Refining a minibinder against a Nitrospira RNA methyltransferase

The target is an RNA methyltransferase, or possibly one domain of it, from an unclassified Nitrospira.

Target sequence: MDMPQGILAVVRLPKWNEGDILAQARVLGVYGERLQDPTNVGTIIRTAAGLGLSGVWLSSNSVDCFHPKVVRGTAGAILALPVFQGAELSSLSASGCVLYAAVVSSPEACDLRSITGRAPRSIIAVGNESQGLLPASIAAASRTYSIPLVRGIDSLNVATTAAISSYYFSGLPIAR

Starting design, a 69-residue minibinder: GIRVDAVFTDRSFNVDKRLDDVIMDELGLNFDEVIDIDQDELKARLGLTDPDDRYIVVPAKVSAEILSN

In silico complex, binder last:
């Protein structure tokens, strides 16, 4: 039907104002710590965009969110969703965000499903593909949670964890 | 938002084939096929001088009528 000849578009990448995003009355975002696989970063961004989250924050030692593999993995969503590089959990906390840290199951981590309401400004924190969140990051979190697993499986891919978490939190009422 | 600063019908980015007046809504951008290109080379070729701007190059599709100009 219409088999158009391909052309090349030169698209300018957006620059977002982090302060404007964090000043909103309601924030739901994902913080990625030391994410090394561009496929995971792309999937996290695409999922956050599709679920209407406020943005994605990446630590300075995470992969470049504008890496071609990341951009491909987002299917273009990275142009519509705020993504911030070089983020620090301490800065997000200082801005009034409540940090919910995803960890492997442990006595200290509550089941994700036991969280029945969220803070108005919430950040879901997920960690490095093999090592998870740094101990200091877990200690700085307001709450830690896990997604309970069976059949001897002790962890999920970080993008899968972020997706389940993003969907769950996006449906939570504001607590208090 | 999405901003398209230039479109080309030639991977050499020849200026005399640039389609500067193509309306954004008529481009089907294919983000699955992002083209890996040196930012400094792209900026130099297009006369782009802001060191803080970054660009991606993606295939797009348009109707044959748009390409005939």
């Amino acid at each position: 039907m219409d088999m158009p000849q391909g052309i090349l578009a030169v698209v300018r990448l957006p620059k977002w104002n982090e302060g404007d995003i964090l000043a909103q009355a309601r924030v739901l975002g994902v913080y990625g710590e030391r994410l090394q696989d561009p496929t995971n970063v792309g999937t996290i961004i695409r999922t956050a965009a599709g679920l209407g989250l406020s943005g994605v924050w990446l630590s300075s030692n995470s992969v470049d969110c504008f890496h071609p593999k990341v951009v491909r993995g987002t299917a273009g969503a990275i142009l519509a969703l705020p993504v911030f590089q070089g983020a620090e959990l301490s800065s997000l906390s200082a801005s009034g965000c409540v940090l919910y840290a995803a960890v492997v199951s442990s006595p200290e981590a509550c089941d994700l499903r036991s969280i029945t309401g969220r803070a108005p400004r919430s950040i879901i924190a997920v960690g490095n593909e093999s090592q998870g969140l740094l101990p200091a990051s877990i200690a700085a979190a307001s709450r830690t949670y896990s997604i309970p697993l069976v059949r001897g499986i002790d962890s999920l891919n970080v993008a899968t964890t972020a997706a389940i978490s993003s969907y769950y939190f996006s449906g939570l009422p504001i607590a208090r | 938002g999405i901003r398209v600063d230039a479109v080309f019908t030639d991977r050499s980015f020849n200026v005399d084939k640039r389609l500067d007046d193509v309306i954004m809504d008529e481009l089907g951008l294919n983000f699955d096929e992002v083209i890996d290109i040196d930012q400094d080379e792209l900026k130099a070729r297009l006369g782009l001088t802001d060191p803080d701007d970054r660009y991606i190059v993606v295939p797009a599709k348009v109707s044959a009528e748009i390409l005939s100009n």

The binder's first and third strands form backbone hydrogen bonds with the target stretch from I7 to L13. Binder L42, L46 and Y55 gather around target V10, while the loop carrying binder F31 and V34 rests on the target surface from P68 to L79. Binder D5 and D53 form salt bridges with target R12, and binder R54 forms one with target D64.

All structures and outcomes here are computed, so every statement about binding is a prediction from a modelled interface, not a measurement. Each candidate is built on the best design so far, called the template, and compared with it. Substitutions are always in the binder, and target residues are identified as such.

1. F8→L/D16→P/D20→E is predicted to be neutral, and the starting design remains the template. Leucine keeps both the backbone hydrogen bond to target L8 and the packing against target V10, suggesting that an aromatic ring is not essential here. Positions 16 and 20, in the second strand, have no lasting contact with the target before or after.

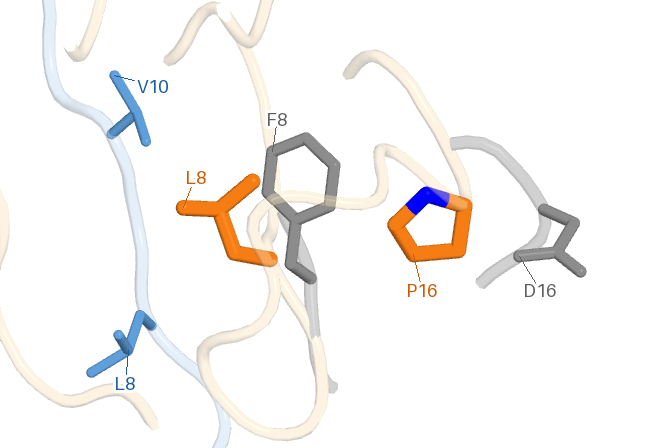
F8→L and D16→P with target L8 and V10, with old side chains in gray, new ones in orange and target residues in blue. These views use one predicted model apiece and draw its polar contacts as dashes; the text goes by what most predictions agree on, which may be fewer bonds.

2. T9→S/F13→E/L67→Q ranks about level with the template and is not kept. S9 gains a backbone hydrogen bond to target L8, while E13 loses a faint contact with that residue. In the second helix, Q67 trades packing on target Q5 and I7 for target M3. The first strand also slides, so that D5 replaces R3 as backbone partner of target R12. These gains and losses may cancel.

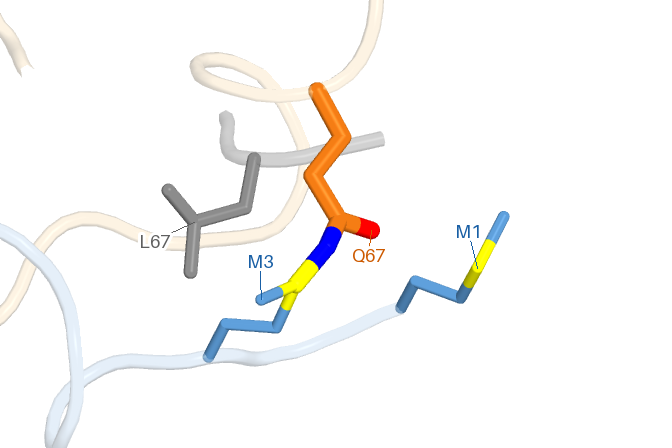
L67→Q with target M1 and M3, the old binder overlaid on the new pose.

3. D32→K/L42→R/V57→P ranks far worse, and no reliable bound arrangement emerges. D32 only grazes target R72 in the template, but L42 packs against target V10 and V57 against target L8. Arginine brings charge to a nonpolar contact, and proline, lacking an amide hydrogen, could distort the third strand. Either might be responsible, as might the lysine near target R72.

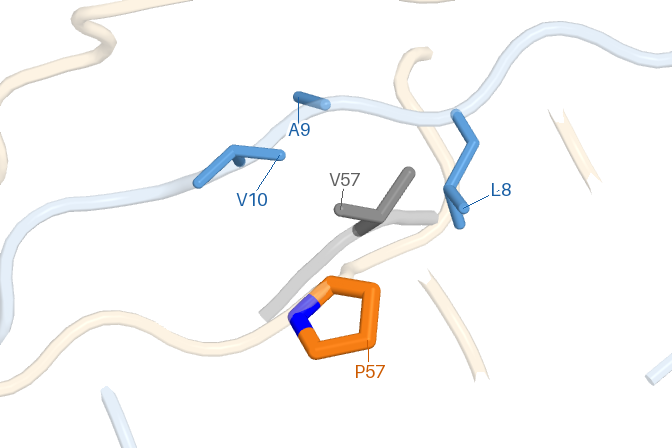
V57→P with target L8, A9 and V10.

4. With F8→Y/Y55→R/K61→R, predicted affinity falls sharply and the model cannot place the binder with confidence. In the template, F8 lies against target V10, Y55 spans target V10, V11 and R12, and K61 just reaches target P4. Exchanging a central aromatic ring for a charge is the most drastic change, but this candidate cannot separate the three.

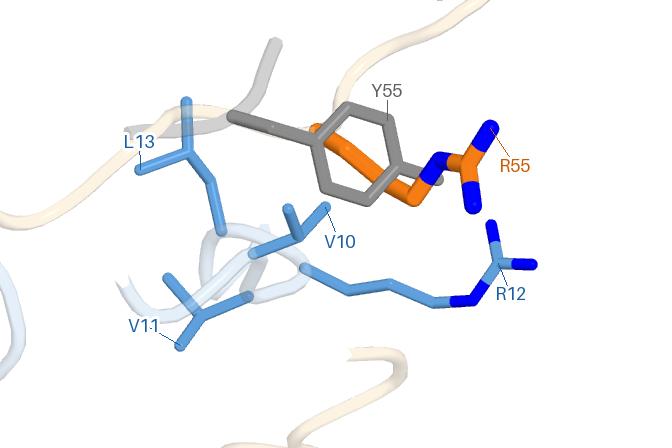
Y55→R with target V10, V11, R12 and L13.

5. L29→I is superior by the score and becomes the template. This loop residue skims target A9 and V11 as leucine and only V11 as isoleucine, so its own contacts do not explain the gain. Elsewhere, I2 moves from target L79 to A80, V4 settles on target V11, and D5 takes over the backbone bond to target R12. The rearrangement may help, although a similar slide brings no net benefit in candidate 2.

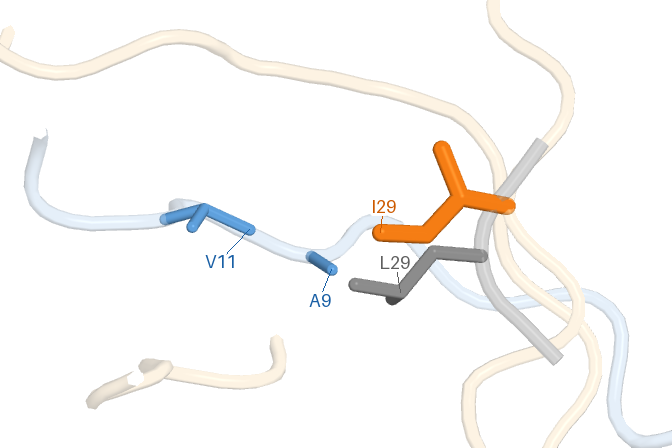
L29→I with target A9 and V11.

6. The modelled interaction gets weaker with F13→A/D32→V/K61→Q, so the template stands. A13 and Q61 give up light contacts with target L8 and P4, respectively. V32 still brushes target R72 but lacks the negative charge that could complement it. Small losses at the rim may add up, though the contacts point to no single cause.

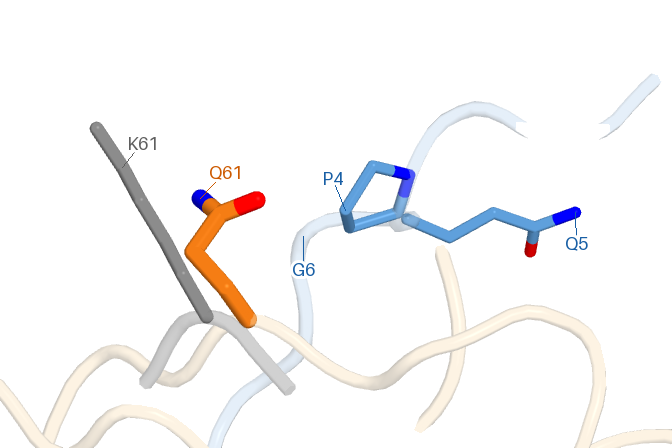
K61→Q with target P4, Q5 and G6.

7. T9→I alone is predicted to be strongly deleterious. T9, in the first strand, forms a backbone hydrogen bond with target L8, whereas I9 bonds to target V10 and R12 and packs against target V11. D5 loses its backbone bond to target R12, and F8 leaves target A9. The larger, nonpolar side chain appears to favor a different strand alignment, whose new contacts do not repay those lost.

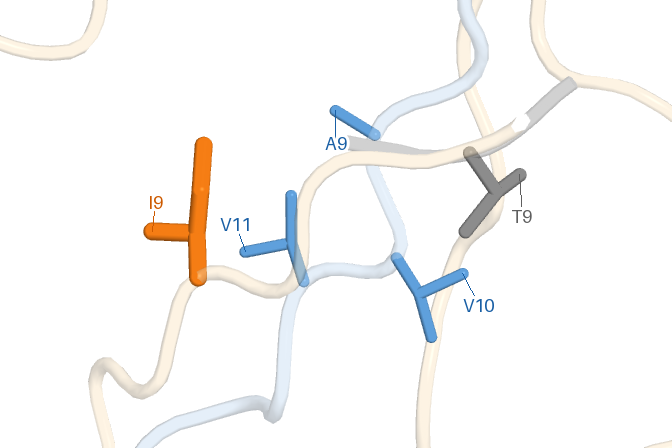
T9→I with target A9, V10 and V11, the old binder superimposed on the new pose.

8. Y55→R by itself is far inferior by the score, leaving no dependable model of the complex. The tyrosine's broad ring covers target V10, V11 and R12. Arginine probably fits the valines poorly and places a positive charge beside target R12. This substitution could therefore be enough to account for candidate 4.

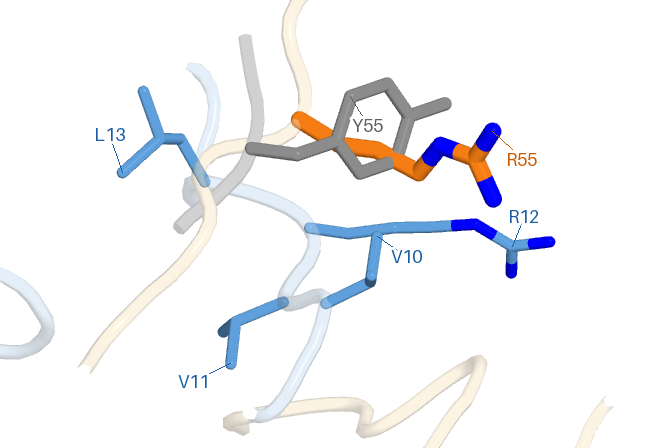
Y55→R alone, with target V10 through L13.

9. R11→K leaves predicted affinity essentially unchanged and is not adopted. The loop arginine packs against target L8, while lysine only grazes target G6 and L8. The charge is preserved, and the lighter contact seems to cost little.

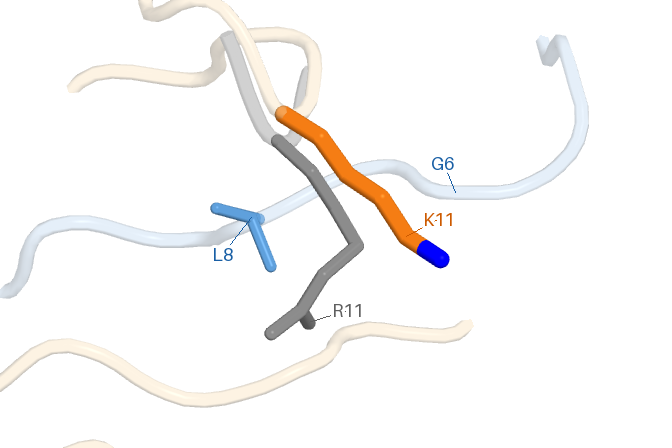
R11→K with target G6 and L8.

10. V7→L ranks about the same, so valine stays. Both residues make a backbone hydrogen bond to target V10, and the added packing of I2 on target L79 brings no evident advantage. A main-chain bond can survive a modest side-chain change, which probably explains the tolerance.

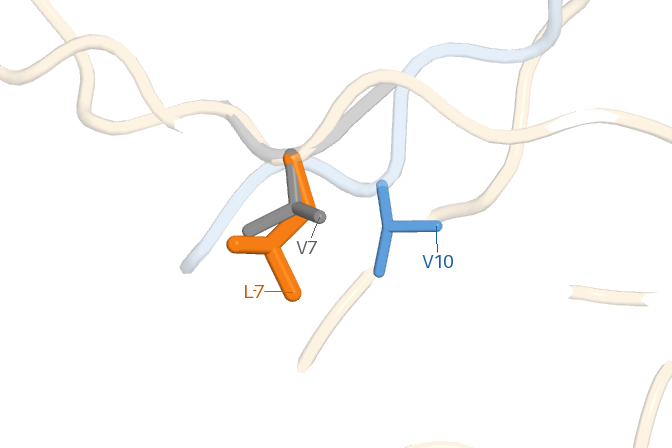
V7→L with target V10.

11. F13→L is predicted to be neutral and is not carried forward. Phenylalanine makes only marginal contact with target L8, and leucine makes none that persists. The ring seems to contribute little in this template, which hints that losing its contact is not the whole explanation for candidate 6.

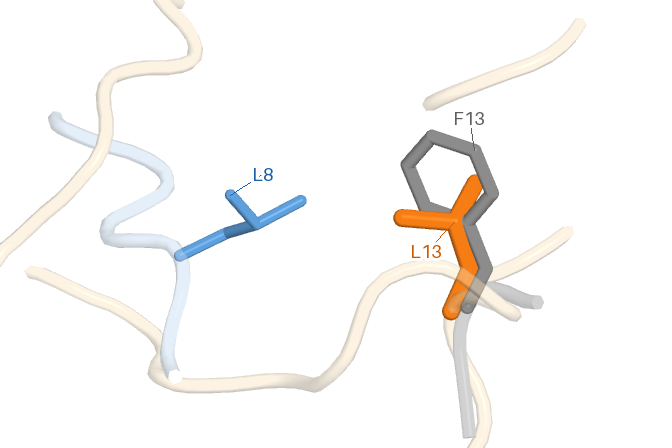
F13→L with target L8.

12. With D16→L/M24→A/I29→L, predicted affinity rises, and this candidate becomes the template. L16 lightly touches target I7, where aspartate has no stable contact. The smaller A24 largely withdraws from target L79, while the restored L29 skims target A9, V11 and L79, and I2 regains packing on target L79. Removing a charge near target I7 or making room around target L79 may help, but no substitution can be credited alone.

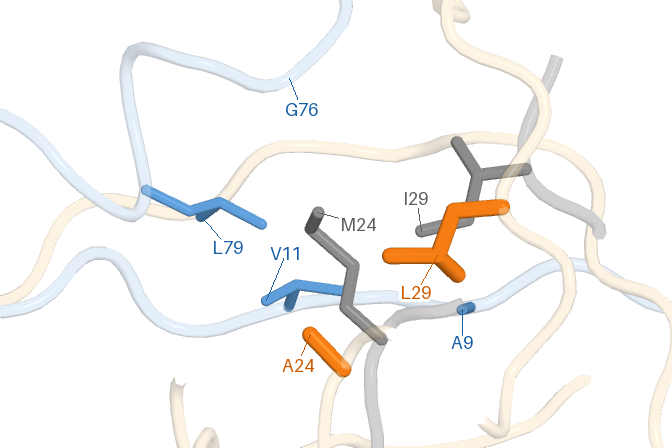
I29→L and M24→A with target A9, V11, G76 and L79.

13. F8→W/D10→Y/R54→Q ranks much worse. Q54 keeps the backbone bond to target L13 but loses arginine's salt bridge to target D64 and its packing on target F66. W8 moves from target I7 and A9 to target L8 and V10, displacing T9 as backbone partner of target L8, while Y10 gains a hold on target G6. Both the lost charge pair and the shifted strand are plausible costs.

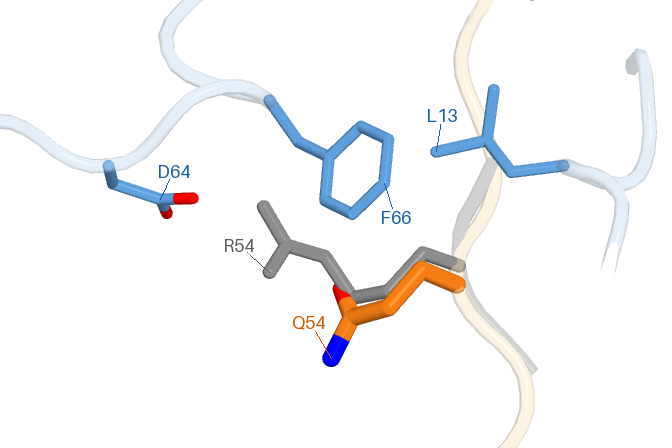
R54→Q with target L13, D64 and F66.

14. The modelled interaction gets much weaker with A6→E/L29→F/D36→A. F29 packs against target A9 and V11 more fully than leucine, and A36 retains the contact with target P68. E6 turns a faint contact into a backbone bond with target V10, suggesting another strand shift. The contacts do not explain the drop, although a charge beside nonpolar residues or crowding by the ring could contribute.

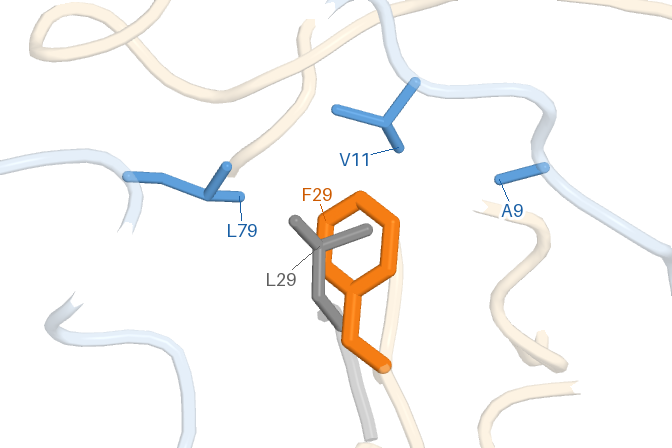
L29→F with target A9, V11 and L79.

15. D52→K/Y55→W/V62→E is predicted to be highly deleterious. W55 covers the same target V10, V11 and R12 as tyrosine, K52 gains a hydrogen bond to target K15 through the backbone, and E62 drifts from target I7 toward A75. However, the binder shifts, and I2, V4 and D5 lose contacts with target A80, V11 and R12, respectively. The larger ring or the charge reversal near target K15 may disturb the fit.

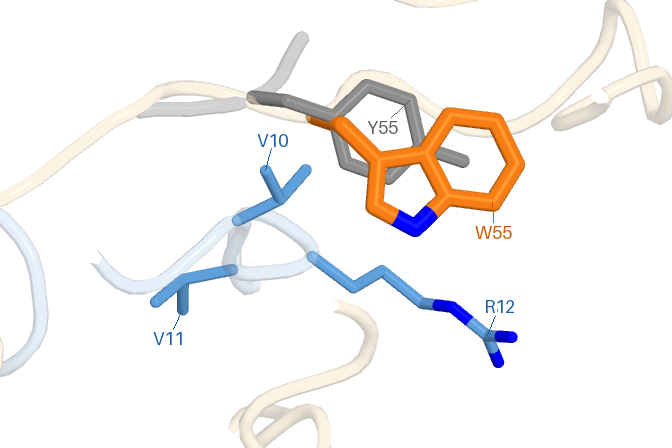
Y55→W with target V10, V11 and R12.

16. Predicted affinity falls steeply with D5→Q/D10→K/L42→I. Neutral Q5 loses the salt bridge, packing and backbone bond to target R12 and pairs with target V10 instead. I42 hardly reaches target V10, against which leucine packs well. K10 gains contacts with target G6 and L8, but these apparently cannot offset the central losses.

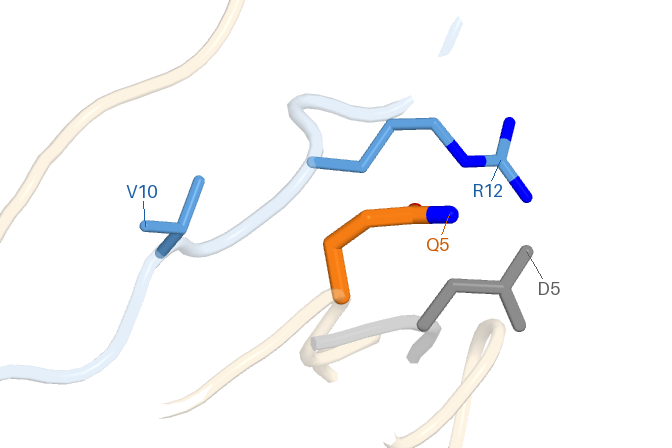
D5→Q with target V10 and R12, the old binder laid over the new pose.

17. R11→K/L42→A/Y55→V is greatly inferior by the score. K11 and A42 lose touch with the target, and V55 exchanges target V10, V11 and R12 for target L8. The binder shifts, and D5 and D53 stop packing on target R12. Since R11→K alone is neutral on an earlier template, shrinking the two side chains around target V10 is the likelier cause.

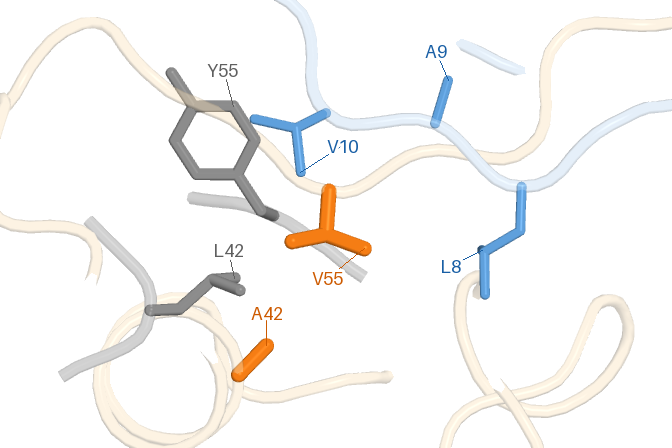
Y55→V and L42→A with target L8, A9 and V10, the old binder overlaid on the new pose.

18. A6→G/T9→V/R11→V ranks far below the template. G6 loses its slight contact with target V10 and V11. V9 abandons the backbone bond to target L8 for packing on target L79, and binder V11 leaves target G6 and L8 to graze target V11. The pose changes, carrying the first strand toward target A75 and G76. As in candidate 7, a nonpolar residue at position 9 accompanies a displaced strand, though flexible glycine may also contribute.

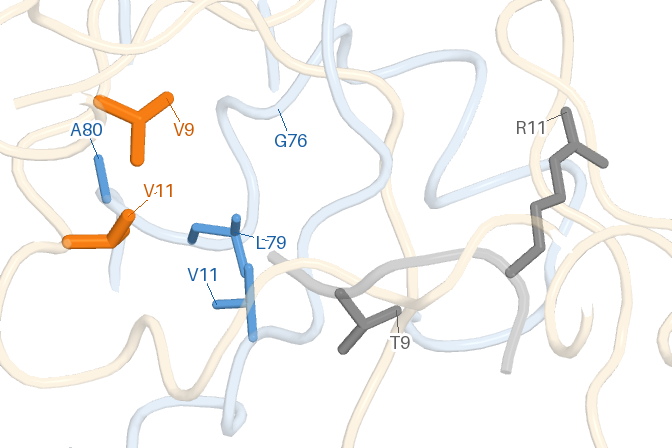
T9→V and R11→V with target V11, G76, L79 and A80, the old binder superimposed on the new pose.

The best design overall is candidate 12, which has a confidently modelled interface and ranks far better than the start. Because position 29 returns to leucine, it differs from the start only by D16→L/M24→A.

Final design: GIRVDAVFTDRSFNVLKRLDDVIADELGLNFDEVIDIDQDELKARLGLTDPDDRYIVVPAKVSAEILSN

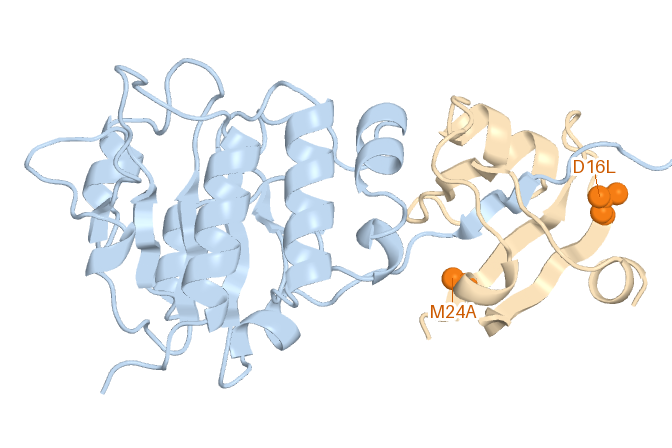
The whole final complex, with the target in pale blue, the binder in pale orange and the side chains that differ from the start as orange spheres.

The predictions favor a binder that pairs two strands with target residues 7 to 13 and surrounds target V10 with well-fitted hydrophobic side chains: L42, L46, Y55 and V57. Tyrosine at 55 and a small polar residue at 9 have the most direct support, since Y55→R and T9→I each rank far worse alone.

Around this center, the models favor acidic D5 and D53 facing target R12 and K15, and basic R54 facing target D64, although the evidence for D5 and R54 comes from combined substitutions and D53 is untested. Nonpolar I2, F31 and V34, also never varied, cover the target surface from P68 to A80. Leucine at 16 with alanine at 24 is favored as a pair, while positions 7, 11 and 13 tolerate conservative changes.

The predictions argue against charge or reduced bulk around target V10, proline in the third strand, broken salt bridges and nonpolar replacements for T9. An added contact is no sure gain, especially when it pulls the first strand out of alignment.